# Antibody Fv variants against a bacterial glutaredoxin

The target was a bacterial glutaredoxin: MSPLLCYTGEFLVPRIKLYTTKSCPFCIAAKNLLKINNLRFEEIDLTSRAELRLEISTKYNWRTVPLIIIDDKFIGGFDELNRLNNEGRLV

The starting Fv, numbered sequentially along each chain, was: VH: QVQLVQSGAEVKKPGASVKVSCKASGYSYLDPDTNWMRQAPGQGLEWMGWIDDNSGKTTYADKFQGRVTFTLDTSISTAYMELSRLRSDDTAVYYCARRQEDLDLIIFAKWGQGTLVTVSS VL: DVVMTQSPLSLPVTLGQPASISCRSSQSLLKYNFMNYLHWYLQKPGQSPQLLIYLASNRHWGVPDRFSGSGSGTDFTLKISRVEAEDVGVYYCMQSLQLPPTFGQGTKLEIK

The predicted pose of the binder on its target:
């Protein structure tokens, strides 16, 4: 699902993007962390989309999910997101 | 569709070396690591270490440091484990395994069929 | 190294009855305050181990829902709600929070 969402109430693309797969525990954890912080996000489900998955993994040199982008900058996966949150830097 | 096929059983004398192969077929092109475990007869499982299939970097469990060597032949998608200075208590089934490639997590979702190595005088 | 201790080591079960296997770790397996790095494998007779449960409670693809995992920290349980003939084998818990990953000594499940 790729909704035009903004946490400020407008139809804008969210600044946070997650590439995920179905039933991924770290993806669920990432989404929960963002929701607790009242942050909206776009989720791109890579389940059964092997060609897109390879494309995204190659583009960011990152082979696991979640693959997280904030303000058009690749930040990593759940561990990196959690670290930003613990440091008070999740914007 | 991913399969790990290991070389056949071997019988060795104490002091010798053994080299077990692990060939991947039908595998995804994401770069997983190859892990090696062993299981002595009637015993549990013991992790021996891993090799990163992309970089060739190795990590060996302390117990095997200095006796085990992991190598790769990427042209035929094959990993190797060589164990030297064999002792009778090295008699075991040796397994290769790969972790699930989409998770940043050490879990062994695919295993080879195992290679029995018997060390007897 | 993290020591993994299973009980019982031998588990005879009547076909169709429930089974429960306990696993205890010498150190907490909890990370991020909610995620337990404890996994379960089944080794059927003459076969390689196969993954059953990961991160304490998540069933691996193709694993029947009669298998469930629970626990947190240092104490974990694998349950089979109704044992079938194909469930015979040795069950291992494994931790992967710390290197080296370490296995329990195994629980042999048999039909009596």
């Amino acid at each position: 699902m790729s909704p035009l969402l903004c946490y400020t109430g407008e139809f804008l693309v969210p600044r946070i993007k997650l590439y995920t797969t179905k039933s991924c525990p770290f993806c669920i954890a990432a989404k929960n962390l963002l929701k607790i912080n009242n942050l909206r996000f776009e989720e791109i489900d890579l389940t059964s989309r092997a060609e897109l998955r390879l494309e995204i993994s190659t583009k960011y040199n990152w082979r696991t999910v979640p693959l997280i982008i904030i303000d058009d900058k690749f930040i990593g996966g759940f561990d990196e997101l959690n670290r930003l949150n613990n440091e008070g830097r999740l914007v | 569709q991913v399969q790990l096929v290991q070389s056949g059983a071997e019988v060795k004398k104490p002091g010798a070396s053994v080299k077990v192969s692990c060939k991947a077929s039908g595998y995804s092109y994401l770069d997983p690591d190859t892990n090696w475990m062993r299981q002595a007869p009637g015993q549990g499982l013991e992790w021996m270490g891993w090799i990163d299939d992309n970089s060739g970097k190795t990590t060996y469990a302390d117990k095997f440091q200095g006796r085990v060597t992991f190598t790769l032949d990427t042209s035929i998608s094959t990993a190797y484990m060589e164990l030297s200075r064999l002792r009778s208590d090295d008699t075991a089934v040796y397994y290769c395994a790969r972790r699930q490639e989409d998770l940043d997590l050490i879990i062994f979702a695919k295993w080879g069929q195992g290679t029995l190595v018997t060390v007897s005088s | 190294d993290v020591v993994m201790t299973q009980s019982p080591l031998s588990l005879p079960v009547t076909l169709g009855q429930p089974a429960s296997i306990s696993c205890r770790s010498s150190q907490s397996l909890l990370k991020y305050n909610f995620m337990n790095y404890l996994h379960w494998y089944l080794q059927k007779p003459g076969q390689s181990p196969q993954l059953l449960i990961y991160l304490a409670s998540n069933r691996h693809w193709g694993v029947p829902d009669r298998f469930s995992g629970s626990g947190s920290g240092t104490d974990f349980t694998l349950k089979i709600s109704r044992v079938e003939a194909e469930d015979v084998g040795v069950y291992y818990c494994m931790q992967s929070l710390q290197l080296p990953p370490t296995f329990g000594q195994g629980t042999k499940l048999e039909i009596k």

All structures and binding effects described here were predicted by computation, not measured.

## VL Met35Leu

The first variant had leucine in place of VL Met35, which lay against target Pro25 and Phe26. The edit probably left the Fv binding far less tightly, and the starting design remained the parent. No reliable pose emerged; leucine may have lacked the reach this patch required.

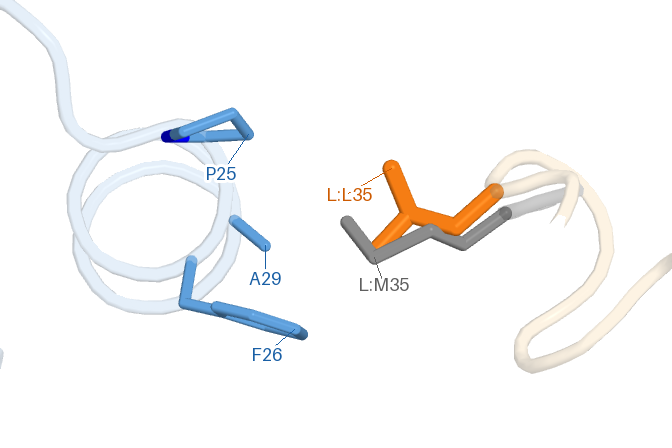
Leucine (orange) in place of VL Met35 (gray), with target Pro25, Phe26 and Ala29 (blue). The close-ups each come from a single predicted structure, whose polar contacts are dashed; the text follows the consensus of the predictions, so the two can differ.

## VL Phe34Ile

Isoleucine was put in place of VL Phe34, which rested on target Ala29 and Phe78. With this edit applied, binding was presumably enhanced, and the variant became the parent. Isoleucine only grazed those residues, but VH Arg99 no longer sat near target Arg63, so relief of charge repulsion may have contributed.

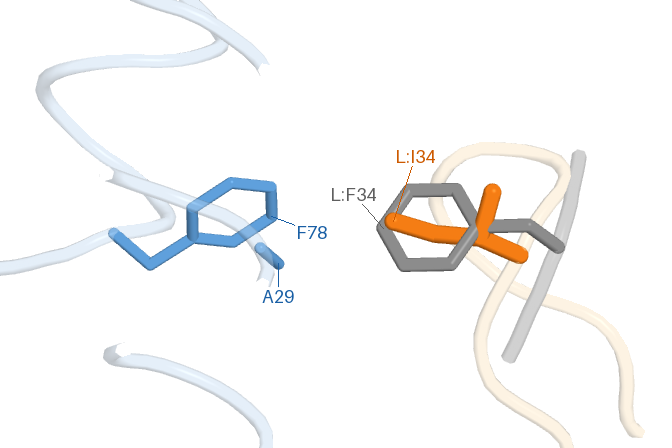
Isoleucine in place of VL Phe34, with target Ala29 and Phe78.

## VH Leu103Ser and VL Tyr32Val

This variant had serine in place of VH Leu103, which touched target Cys24, and valine in place of VL Tyr32, which contacted target Phe78, Asp79 and Asn82 and hydrogen-bonded to Asp79. The Fv was now predicted to bind far less readily. It had no dependable pose, and either smaller side chain could have been responsible.

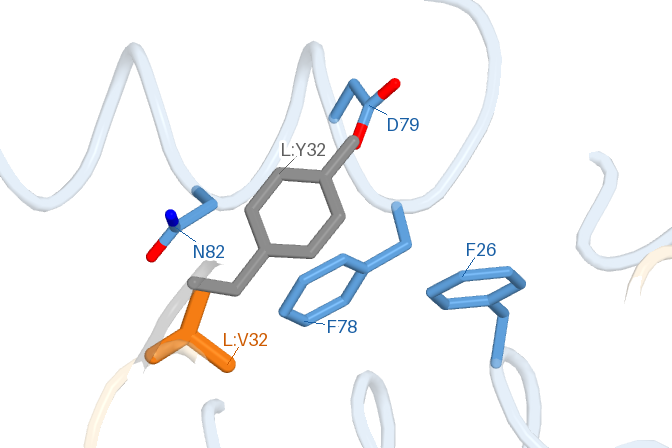
Valine in place of VL Tyr32, with target Phe26, Phe78, Asp79 and Asn82.

## VH Asp104Tyr

Tyrosine went in place of VH Asp104, which lay against target Thr64. Computed binding deteriorated sharply after the edit. The complex could not be modelled with confidence, perhaps because the ring was too bulky for the site.

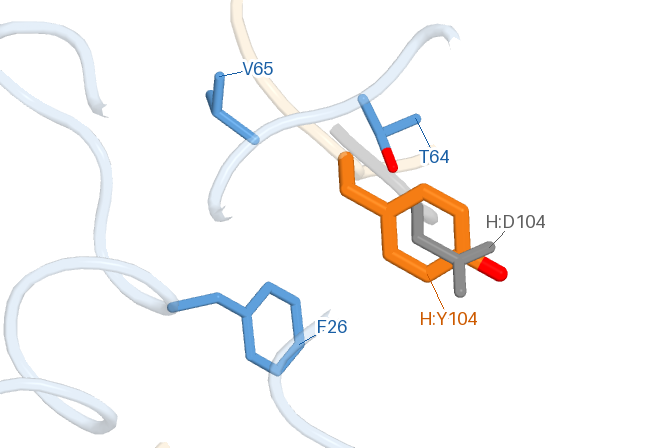
Tyrosine in place of VH Asp104, with target Phe26, Thr64 and Val65.

## VH Asp104Glu

Glutamate in place of VH Asp104 lengthened the acidic side chain beside target Thr64. Adding this edit was expected to make binding weaker. Glutamate still met Thr64, but VH Asp102 lost its packing against target Arg53, and VH Arg99 again approached target Arg63. Since charge was conserved, size seemed to matter here.

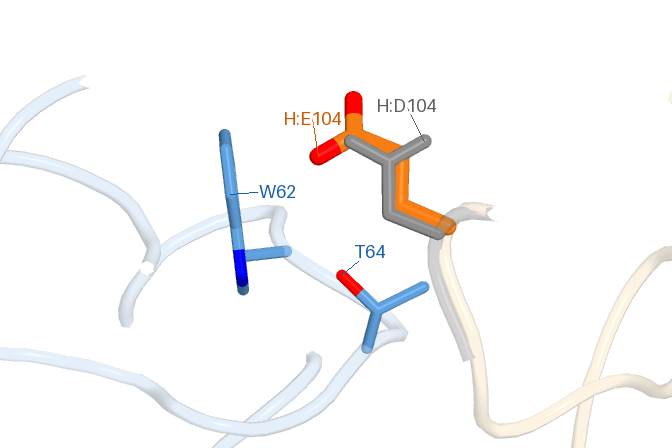
Glutamate in place of VH Asp104, with target Trp62 and Thr64.

## VH Asp52Gln and VL Tyr54Met

Glutamine stood in place of VH Asp52, which formed a salt bridge with target Arg63, and methionine in place of VL Tyr54, a framework residue touching target Pro25. The pair probably left the Fv binding about as tightly and was not kept. The bridge disappeared, but methionine still met Pro25, and new packing of VH Leu105 against target Phe26 may have compensated.

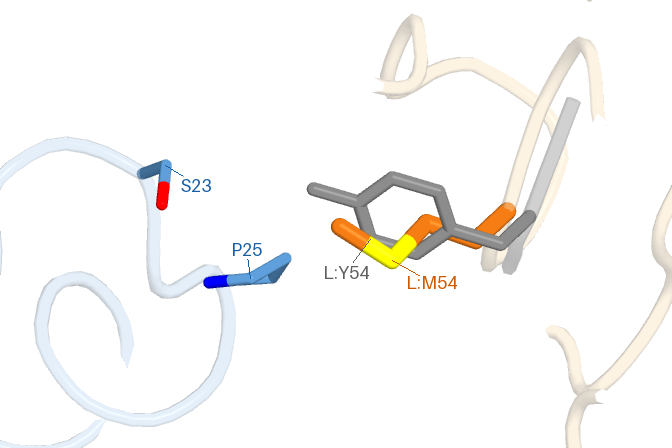
Methionine in place of VL Tyr54, with target Ser23 and Pro25.

## VH Asp102Gly and VL Tyr37Val

Glycine in place of VH Asp102 accompanied valine in place of VL Tyr37. The aspartate, in CDR-H3, had packed against and salt-bridged target Arg53, with a backbone hydrogen bond to target Val65; the tyrosine had touched target Phe26. With both edits applied, binding was presumably much reduced. No reliable pose resulted, possibly reflecting lost charge pairing, a looser loop or lost aromatic packing.

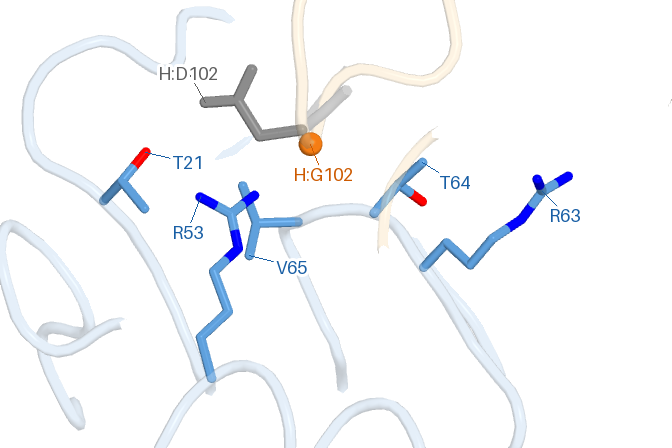
Glycine in place of VH Asp102, with target Arg53, Arg63, Thr64 and Val65.

## VH Ile107Asn and VL Asn58Leu

Asparagine went in place of VH Ile107, which had no persistent target contact, and leucine in place of VL Asn58, which brushed target Pro25. The Fv was now predicted to bind more readily and became the parent. VH Asn107 made no lasting contact either, while VL Leu58 and VH Leu103 settled against Pro25 as VL Tyr54 eased off it. Better nonpolar coverage of the proline was a plausible cause, though neither edit was tested alone.

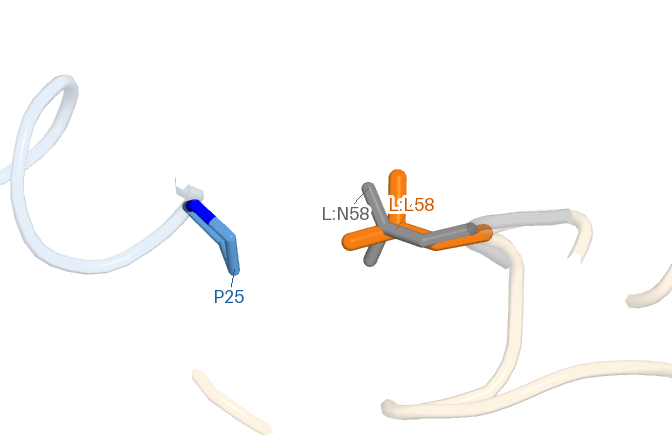
Leucine in place of VL Asn58, with target Pro25.

## VH Tyr27Met and VL Tyr32Thr

This variant had methionine in place of VH Tyr27, which lacked stable target contact, and threonine in place of VL Tyr32, the partner of target Phe78, Asp79 and Asn82. Modelled binding deteriorated greatly. Methionine likewise went unengaged, and threonine retained only Phe78. New salt bridges, from VH Glu101 to target Arg53 and VL Lys31 to target Asp79, apparently could not replace the lost packing and hydrogen bond.

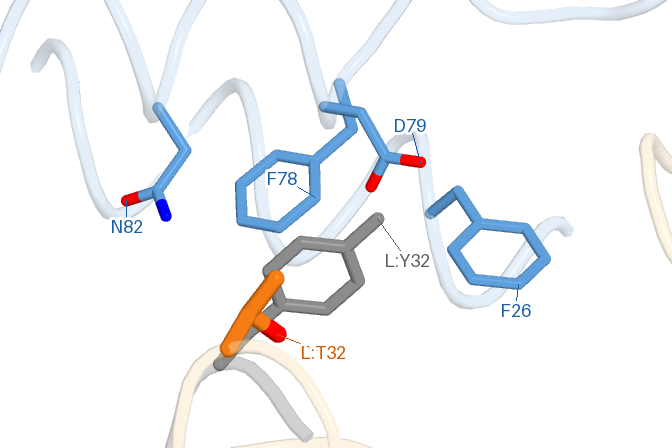
Threonine in place of VL Tyr32, with target Phe26, Phe78, Asp79 and Asn82.

## VH Asp102Leu and VH Leu103His

Leucine was put in place of VH Asp102, which bonded to target Arg53 and Val65, and histidine in place of VH Leu103, which covered target Cys24 and Pro25. Adding both was expected to make binding far weaker. No trustworthy pose was found. Leucine could not pair with arginine's charge, and polar histidine may have suited the nonpolar patch poorly.

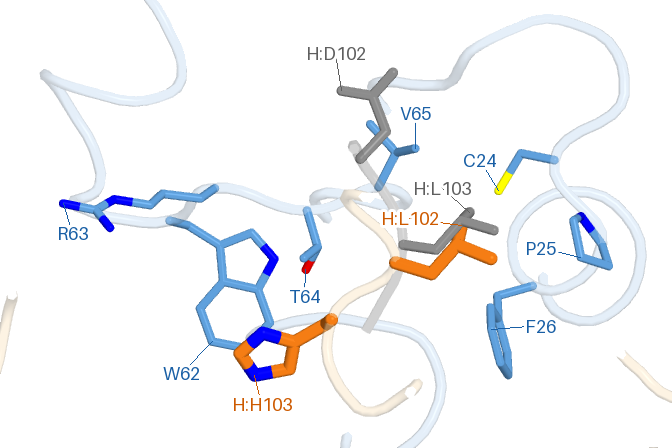
Leucine and histidine in place of VH Asp102 and VH Leu103, laid onto the parent's pose, with target Cys24, Pro25, Phe26 and Val65.

## VH Asp102Ser and VL Tyr32Asp

Serine in place of VH Asp102, the salt-bridge partner of target Arg53, came with aspartate in place of VL Tyr32, which lay along target Phe78, Asp79 and Asn82. These edits probably left the Fv binding far less tightly. Serine kept the backbone bond to target Val65 but offered Arg53 only a hydrogen bond. VL Asp32 and VH Asp104 both sat near Asp79, so repulsion may have compounded the losses, despite new contacts from VL Lys31 to Asp79 and VL Ile34 to Phe78.

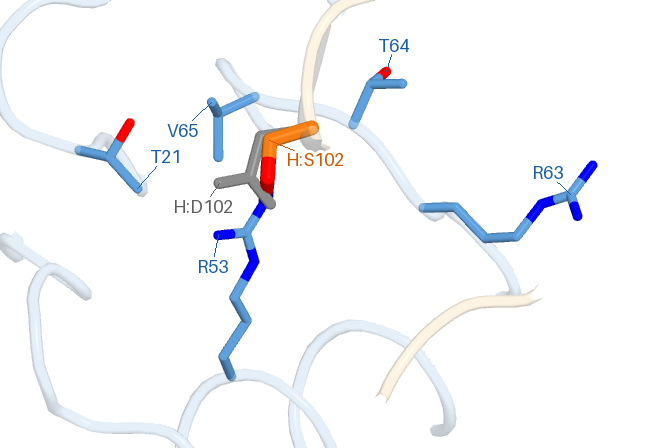
Serine in place of VH Asp102, with target Arg53, Arg63, Thr64 and Val65.

## VH Tyr29Ile and VL Met35Phe

Isoleucine stood in place of VH Tyr29, which touched helical target residues Leu54 and Ser57, and phenylalanine in place of VL Met35, which met target Pro25 and Phe26. With both applied, binding was presumably enhanced, and this variant became the parent. Isoleucine rested on target Ala50 and Leu54, while phenylalanine kept methionine's contacts and also reached target Ala29. A better hydrophobic fit at either site could have explained the gain.

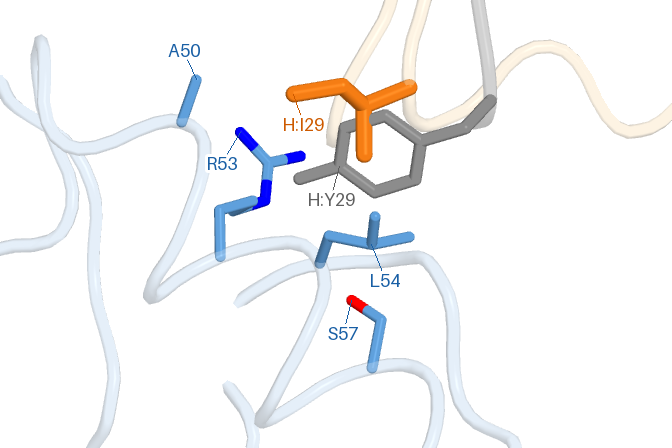
Isoleucine in place of VH Tyr29, with target Ala50, Arg53, Leu54 and Ser57.

## VH Ile29Tyr and VH Leu103Ile

Tyrosine returned in place of VH Ile29, which contacted target Ala50 and Leu54, with isoleucine in place of VH Leu103, which spanned target Cys24, Pro25 and Phe26. The Fv was predicted to bind much as before, and the parent was retained. Tyrosine met target Leu54 and Thr58 and hydrogen-bonded to target Asn61, while VH Ile103 lost Pro25. The changes may have been minor or offset each other.

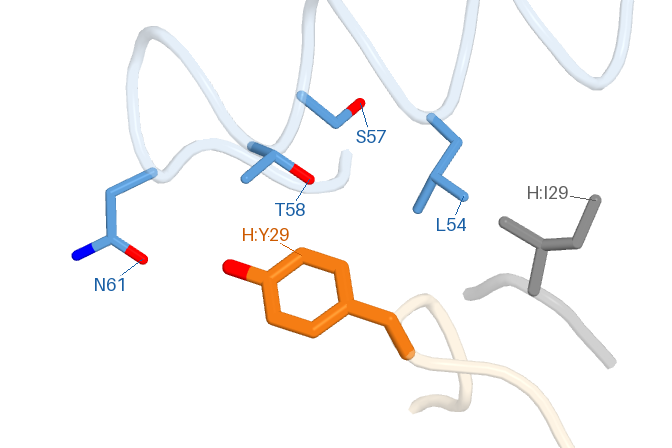
Tyrosine in place of VH Ile29, with the parent laid onto the variant's pose beside target Leu54, Ser57, Thr58 and Asn61.

## VH Pro32Tyr and VH Asn54Leu

Tyrosine went in place of VH Pro32, which skimmed target Arg63, and leucine in place of VH Asn54, which lay against it. Computed binding remained comparable, and neither edit was kept. Both new side chains packed against that arginine, suggesting that extra bulk around it offered little.

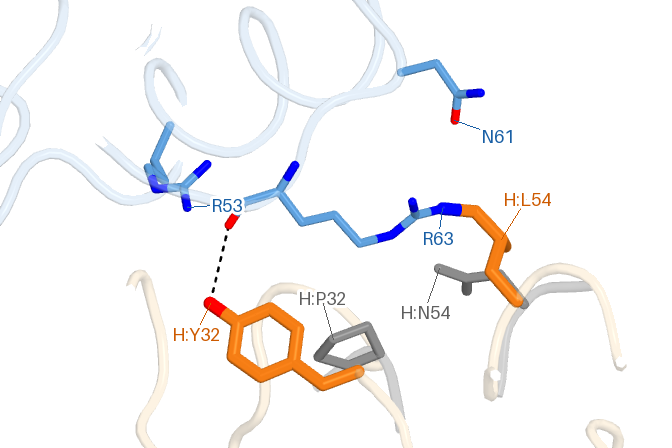
Tyrosine and leucine in place of VH Pro32 and VH Asn54, with target Arg53, Asn61 and Arg63.

## VH Ile29Tyr and VL Tyr37Leu

Tyrosine in place of VH Ile29, the neighbour of target Ala50 and Leu54, was paired with leucine in place of VL Tyr37, which touched target Phe26. Adding these edits was expected to make binding weaker. VH Tyr29 met target Ala50 and Arg53, VL Leu37 made no lasting contact, and VH Leu103 lost target Cys24 and Pro25. Poorer packing around Phe26 was a likely cause, although the edits were not separated.

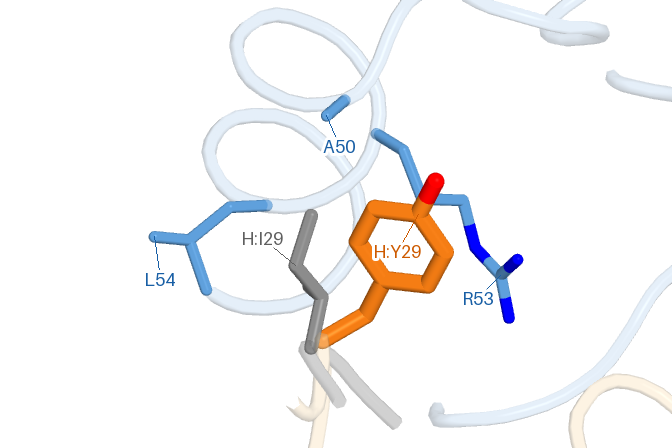
Tyrosine in place of VH Ile29, with target Ala50, Arg53 and Leu54.

## VH Ile29Thr

Threonine was put in place of VH Ile29, which rested on target Ala50 and Leu54. The edit probably left the Fv binding about as tightly and was not carried forward. Threonine only grazed Leu54, implying that close packing here contributed little.

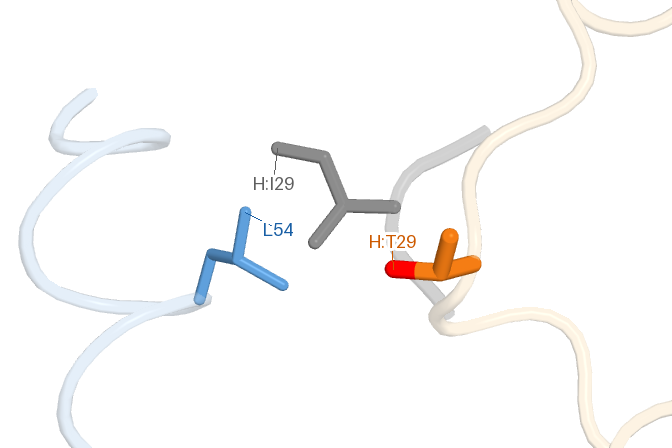
Threonine in place of VH Ile29, with the parent laid onto the variant's pose beside target Leu54.

## VL Tyr54Arg and VL Leu55Ile

This variant had arginine in place of VL Tyr54, which lightly touched target Ser23 and Pro25, and isoleucine in place of VL Leu55, which lay on Pro25. The Fv was now predicted to bind far less readily. Local contacts were unchanged and did not explain the drop, though VH Asp102 lost its salt bridge to target Arg53.

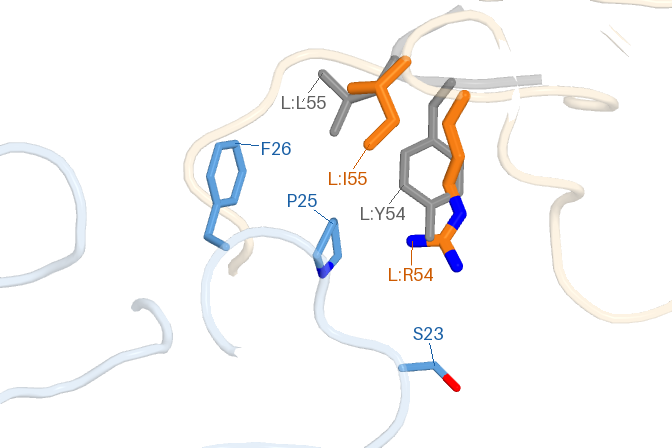
Arginine and isoleucine in place of VL Tyr54 and VL Leu55, with target Ser23, Pro25 and Phe26.

## VL Leu58Ile

Isoleucine stood in place of VL Leu58, which covered target Pro25. Modelled binding remained comparable, and the parent was retained. VH Leu30 lost its packing against target Arg63, but isoleucine still met the proline, suggesting that either aliphatic side chain served.

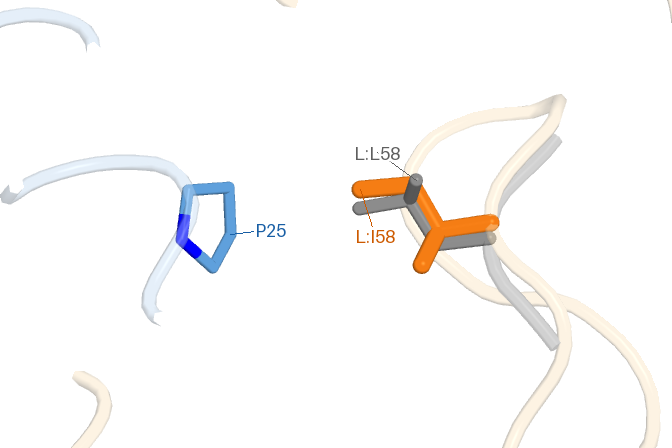
Isoleucine in place of VL Leu58, with target Pro25.

## The retained edits

The best design carried VH Ile29, VH Asn107, VL Ile34, VL Phe35 and VL Leu58, and was predicted to bind far better than the start: VH: QVQLVQSGAEVKKPGASVKVSCKASGYSILDPDTNWMRQAPGQGLEWMGWIDDNSGKTTYADKFQGRVTFTLDTSISTAYMELSRLRSDDTAVYYCARRQEDLDLINFAKWGQGTLVTVSS VL: DVVMTQSPLSLPVTLGQPASISCRSSQSLLKYNIFNYLHWYLQKPGQSPQLLIYLASLRHWGVPDRFSGSGSGTDFTLKISRVEAEDVGVYYCMQSLQLPPTFGQGTKLEIK

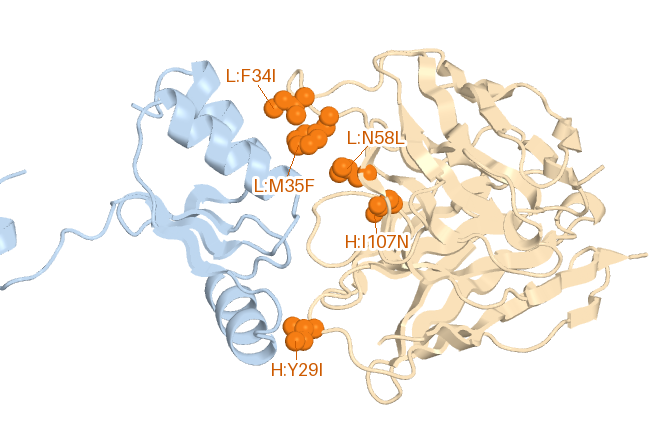
The final complex, with the target pale blue, the Fv pale orange and side chains differing from the start as orange spheres.

The predictions favored hydrophobic coverage of target Cys24, Pro25 and Phe26, shared among aromatic VL Phe35 and VL Tyr37 and aliphatic side chains at VH 103, VH 105, VL 55 and VL 58. Around that patch they favored VH Asp102 paired with target Arg53 and the Val65 backbone, compact VH Asp104 beside target Thr64, and VL Tyr32 offering a ring and hydrogen bond to the target helix at Phe78 and Asp79. Much of this evidence came from paired edits. VH 29 and the contacts around target Arg63 appeared more tolerant, and isoleucine was preferred to phenylalanine at VL 34.

The predictions disfavored leucine at VL 35, larger residues at VH 104, and variants that removed the VH 102 charge, lost the VL 32 or VL 37 ring, brought an acid near target Asp79, or combined VL Arg54 with VL Ile55.